Interviewer: What surface does this 94-residue minibinder cover on its target, an RNA polymerase sigma-70 region 2 domain-containing protein from Bacillota?

The target sequence is MKHSVLSLEEYFIRTGFYDLLPLATEIAENLRFSQEEMSEAVCKVYDKFYRYPPTRNRTAWFGLVFKEKLFEARGDLLSLQSQK

The starting binder is SELTVAEEAEILKRLVRIFRRKGKISGTMANTIINVLYDAEAHPDDPETKEALLFITNYLIQILEIAEADGKADEEDRAVLAYLRALRADVRAR

The two are predicted to dock like this:
């Protein structure tokens, strides 16, 4: 898609993780994920944060969960593509 | 497993420093991971500790697997990858 509803930065702002965008970018770039996958992933991170917030270290928790959610986002987007 | 959490964490801290030295992760990322490993050492029986060790081990493995697929893995990278895979099996067994 040429245009999403929100930019990557706006997704991170709205989920409350904008301060972690540099960390998220490094994880995603090192593992070859797209900005679309990052936007989907941070929304999934927010859903988990809402239900199961971190107890000891927000930044470490984010890194662990965000990586997991990048793979989930890739699977979701590939499923939508194969439905076409 | 044969290794304690403290031993696994120490091994991973050393490997993270190698990744930083070789430019595979940033200093900020290395510090973040090392802090998670210190927390793991302090809470060896916490289920979150096993999850954290598996995440870190898998993250480092995936970085090296991508390098290998690109033809950019040197001999040290291949040795470290083999070692990380063995470490992952040990962490999974606990």
């Amino acid at each position: 898609m040429k245009h999403s509803v929100l930019s990557l930065e706006e997704y991170f702002i709205r989920t409350g993780f904008y301060d972690l965008l540099p960390l998220a970018t490094e994880i995603a770039e090192n593992l070859r994920f797209s900005q679309e996958e990052m936007s989907e992933a941070v929304c999934k991170v927010y859903d988990k944060f809402y239900r199961y917030p971190p107890t000891r270290n927000r930044t470490a928790w984010f890194g662990l969960v965000f990586k997991e959610k990048l793979f989930e986002a890739r699977g979701d987007l590939l499923s939508l593509q194969s439905q076409k | 497993s044969e290794l304690t959490v403290a031993e696994e964490a120490e091994i991973l801290k050393r490997l993270v420093r190698i990744f930083r030295r070789k430019g595979k992760i940033s200093g900020t990322m290395a510090n973040t991971i090392i802090n998670v490993l210190y927390d793991a050492e302090a809470h060896p029986d916490d289920p979150e500790t096993k999850e954290a060790l598996l995440f870190i081990t898998n993250y480092l493995i995936q970085i090296l697997e991508i390098a290998e697929a690109d033809g950019k893995a040197d001999e040290e990278d291949r040795a470290v990858l083999a070692y990380l895979r063995a470490l992952r099996a040990d962490v999974r067994a606990r």

Designer: It covers two helical stretches, one bearing L23, I27 and L31 and the other A60, L64 and K67, along with the loop arginines R32 and R56. All the structures and binding outcomes we discuss are computed, not measured.

Interviewer: Compared with the start, does binder edit V36I improve binding?

Designer: Yes, predicted binding improves greatly. Both side chains rest on target A60 from the binder's second helix, and isoleucine's extra carbon may fill the space beside that small alanine better. This becomes the parent sequence, the best so far and the basis for further edits.

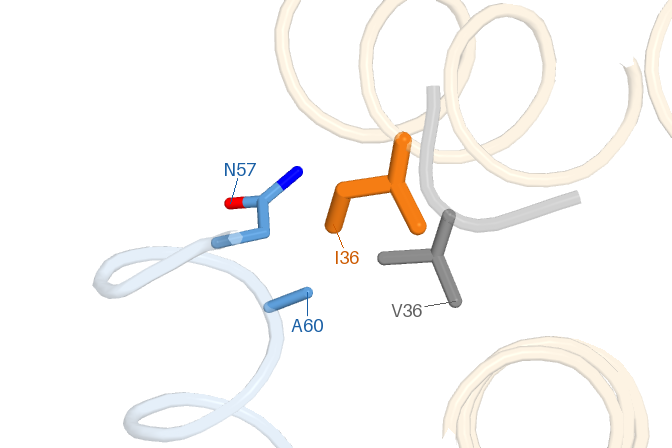
V36I beside target N57 and A60, with the old side chain gray, the new one orange and target residues blue. Dashes in these pictures mark polar contacts in a single prediction; the text counts only contacts that most of the models share.

Interviewer: Would I25H/D46E/D70Y be preferred over the parent sequence?

Designer: No, the parent is predicted to bind far better. Its loop residue I25 grazes target E26 and N30, while its D46 and D70 form salt bridges with target R56 and R32, respectively. The variant has no reliable placement. Losing the R32 bridge may contribute, but the edits cannot be separated.

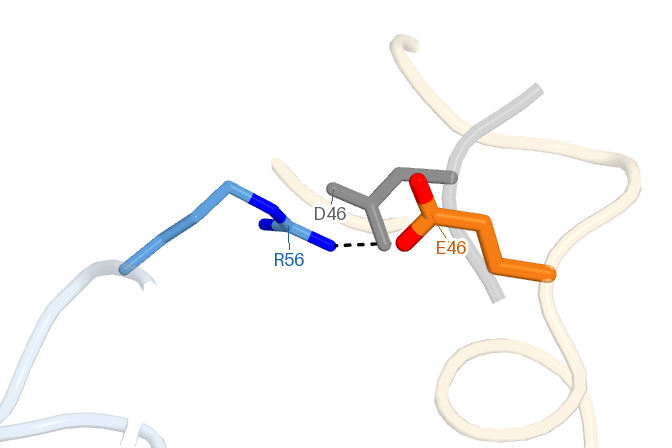
D46E beside target R56.

Interviewer: Would swapping to K24H/I25Y/D70W improve the binder?

Designer: No, it is a large predicted setback, with no dependable pose. Two loop residues that brush target N30 become aromatic, and the third helix loses the acid paired with target R32. Both triple edits alter binder I25 and D70, so neither position can be singled out.

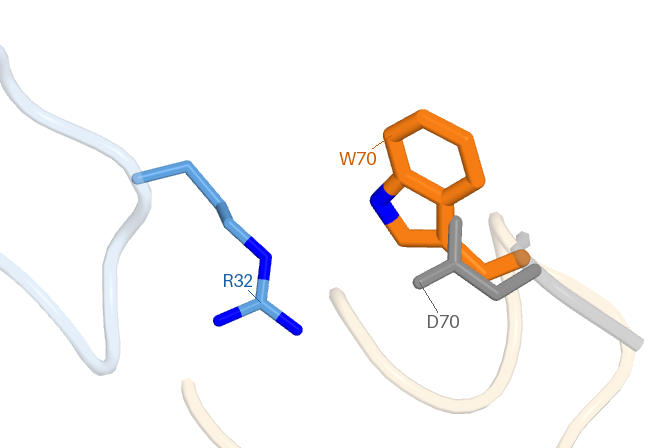
D70W beside target R32.

Interviewer: Does F55Y improve on the parent sequence?

Designer: No, modelled binding declines sharply. F55, on the binder's third helix, nestles against target I27, G63, L64 and K67. Tyrosine loses I27, perhaps because its hydroxyl suits this largely nonpolar site poorly.

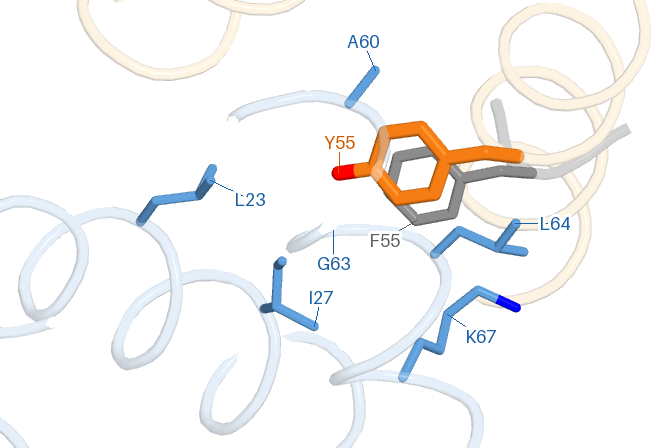
F55Y among target L23, I27, A60, G63, L64 and K67.

Interviewer: Would E51G be the preferred design?

Designer: Yes, it is predicted to bind far better and joins V36I in the parent sequence. The third-helix glutamate lies against target L64, which glycine hardly reaches. Meanwhile, binder E48 gains contacts with target P54 and T55 and a hydrogen bond to the N57 backbone. Removing the side chain may let that region settle closer.

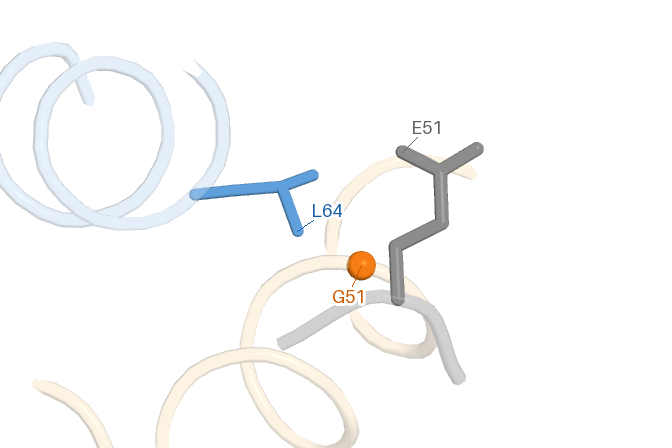
E51G beside target L64.

Interviewer: Would switching to T28W be an improvement?

Designer: No, the prediction is a major setback. T28, on the binder's second helix, has no consistent target contact, and the tryptophan design cannot be placed with confidence. The contacts leave this unexplained.

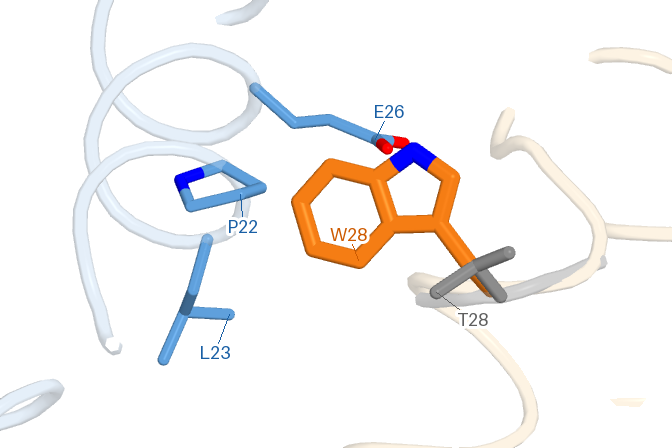
T28W laid onto the earlier design's pose, near target P22, L23 and E26.

Interviewer: Does Q62E strengthen binding?

Designer: No, predicted binding is on a par, so Q62 stays. Both residues touch target L31, K67 and F71 from the third helix. A hydrogen bond to that lysine becomes a salt bridge, whose benefit may be offset by the cost of stripping water from a charge.

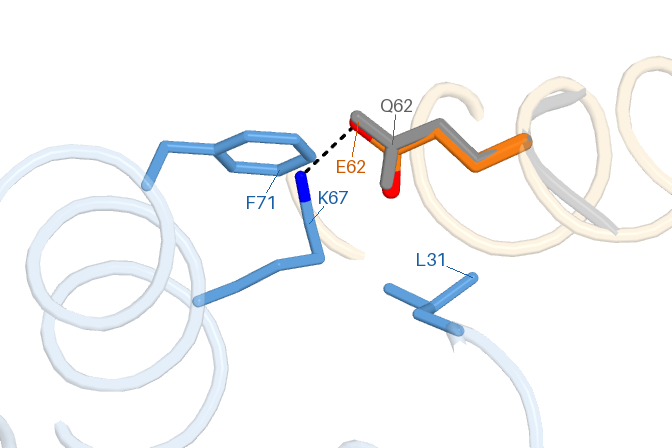
Q62E with target L31, K67 and F71.

Interviewer: Would E2N be preferred for engaging the target?

Designer: No, neither design is expected to bind better. This loop position near the binder's amino terminus makes no lasting target contact with either side chain. E2 stays.

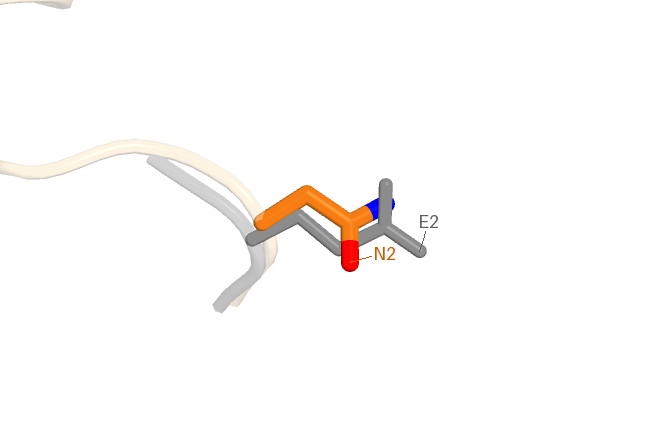
E2N, with no target residue near enough to draw.

Interviewer: Would adopting F55Y help now that the binder carries G51?

Designer: No, it is again a large predicted setback. Tyrosine keeps target G63 and L64 but loses I27 and K67. Binder E48 also loses target P54, and binder Q62 loses target L31, suggesting that the hydroxyl disturbs the wider fit.

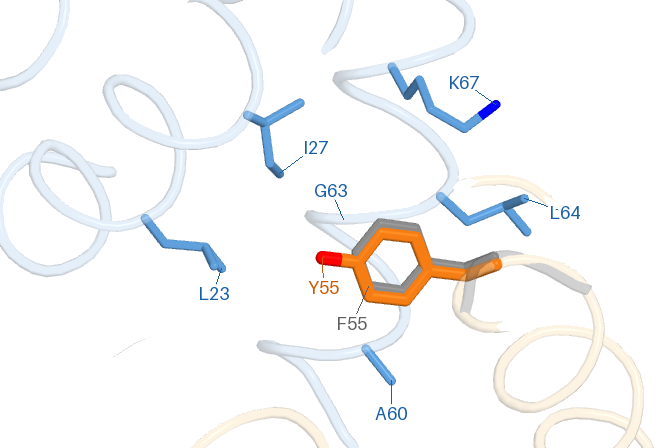
F55Y with target L23, I27, A60, G63, L64 and K67.

Interviewer: Is binding improved with K24L?

Designer: No, it is computed to be about level. Lysine and leucine both just skim target N30 from a binder loop, so the charge here probably matters little. K24 stays.

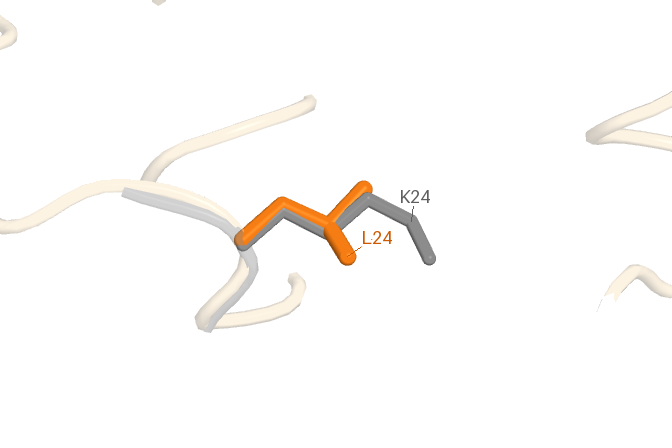
K24L, with no target residue close enough to show.

Interviewer: Would I66Y be preferred over the parent sequence?

Designer: No, the parent binds far better in the prediction. Both third-helix residues lean on target L31 and R32, and tyrosine even adds a hydrogen bond to the L31 backbone. The contacts don't explain the decline, though the ring may be too bulky.

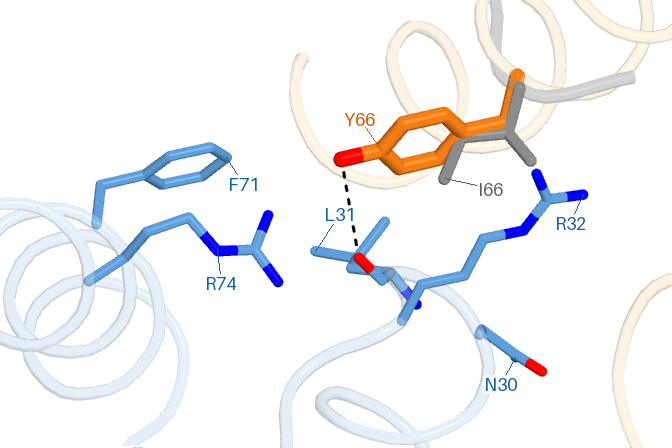
I66Y near target N30, L31, R32, F71 and R74.

Interviewer: Would moving to K24I/I36H/Y59T give a better binder?

Designer: No, it is a severe modelled setback, without a trustworthy pose. Binder K24 is peripheral, but histidine brings polarity to the site facing target A60. Threonine removes a third-helix ring that spans target I27, N30, L31 and K67. Any of the edits could contribute.

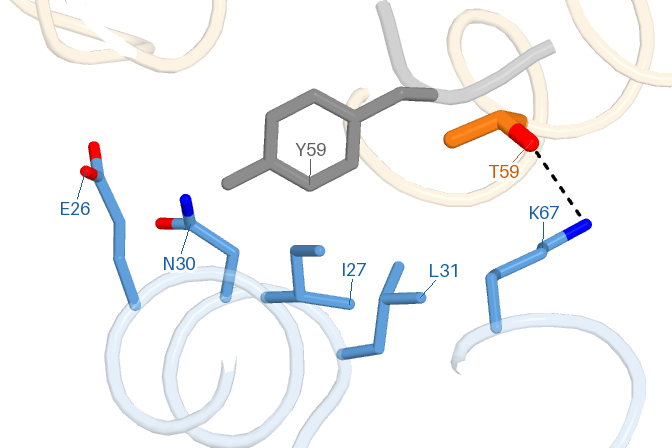
Y59T near target E26, I27, N30, L31 and K67.

Interviewer: Does Y59N alone improve binding?

Designer: No, predicted binding falls steeply, and no convincing pose emerges. Tyrosine offers broad packing plus a hydrogen bond to target N30. Asparagine can form hydrogen bonds too, but like threonine it probably lacks the reach and nonpolar surface.

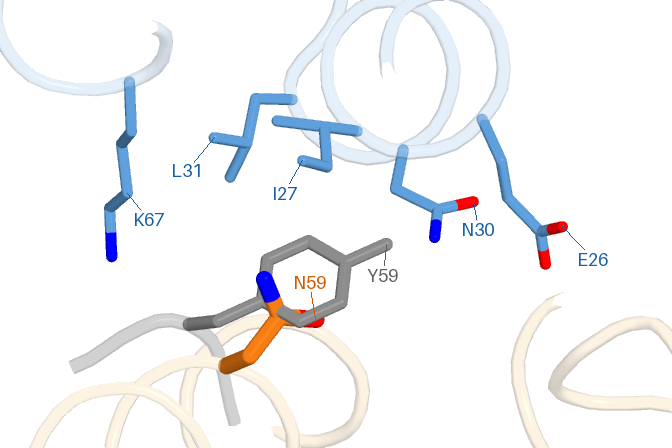
Y59N near target E26, I27, N30, L31 and K67.

Interviewer: Would T28W/I33L/Y83E be preferred?

Designer: Yes, it is predicted to bind better, and all three edits enter the parent sequence. Where threonine has no regular partner, binder W28 lies against target P22 and L23 and hydrogen-bonds to E26, a plausible use of its flat ring and NH group. Binder positions 33 and 83, on the second and fourth helices, lack steady target contacts before and after. Since T28W alone fares badly, one or both may help accommodate it, but no single edit earns the credit.

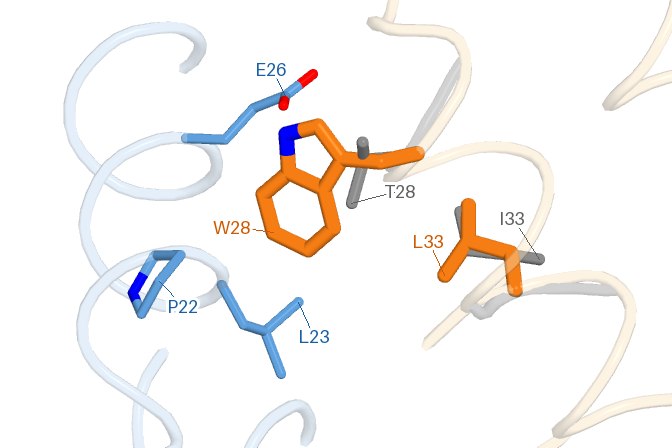
T28W and I33L with target P22, L23 and E26.

Interviewer: Would adding Q62E to this parent sequence improve it?

Designer: No, it is a lateral change in the prediction, and Q62 remains. Contacts with target L31, K67 and F71 persist, and trading the K67 hydrogen bond for a salt bridge again brings no apparent advantage.

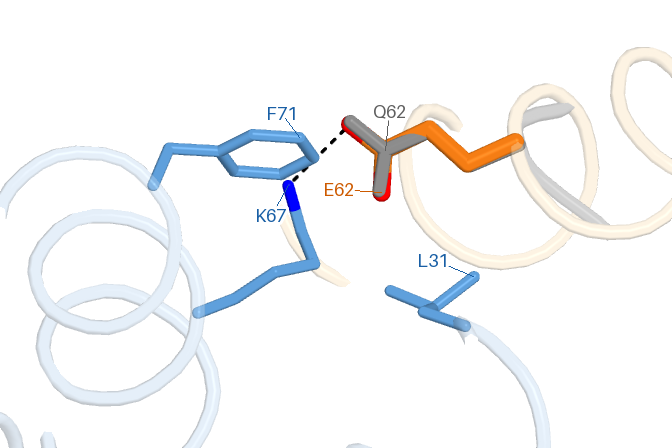
Q62E beside target L31, K67 and F71.

Interviewer: Does M29F improve binding over the parent sequence?

Designer: No, modelled binding is comparable, so M29 stays. From the second helix, methionine touches target L23 and E26, and phenylalanine adds I27. Binder F55 also gains target K67, and binder Y59 gains hydrogen bonds to the target backbone at E26 and I27. Why these additions bring no benefit is unclear.

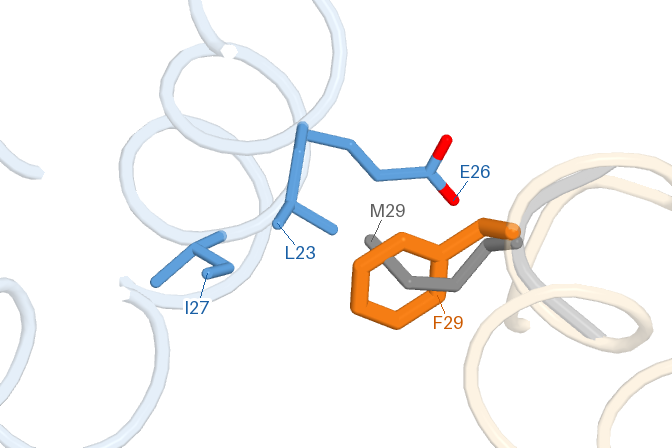
M29F beside target L23, E26 and I27.

Interviewer: Which design ranks best overall?

Designer: The one carrying T28W/I33L/V36I/E51G/Y83E, which is predicted to bind far better than the start and has a confidently modelled interface.

Its sequence is SELTVAEEAEILKRLVRIFRRKGKISGWMANTLINILYDAEAHPDDPETKGALLFITNYLIQILEIAEADGKADEEDRAVLAELRALRADVRAR

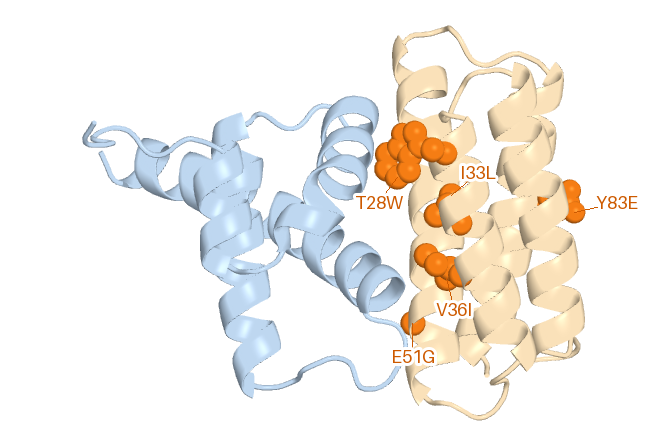
The whole final complex, with the target pale blue, the binder pale orange and side chains that differ from the start as orange spheres.

Interviewer: What does this target want from a binder?

Designer: The predictions favor closely fitted, largely nonpolar side chains against its helices: binder I36 on target A60, binder F55 on target I27, G63 and L64, and binder Y59 and I66 around target L31. They also favor glycine at binder position 51, and W28 when accompanied by L33 and E83. Position 62 accepts glutamine or glutamate, and position 29 methionine or phenylalanine.

Along the target's loops, the best design pairs binder D39 and D46 with target R56 and binder D70 with target R32, while binder E48 hydrogen-bonds to the target backbone from T55 to N57. No design tests those acids individually.

The predictions argue against tyrosine at binder positions 55 or 66, a short polar residue at 59, and T28W on its own. An added hydrogen bond or salt bridge is not enough to expect tighter binding.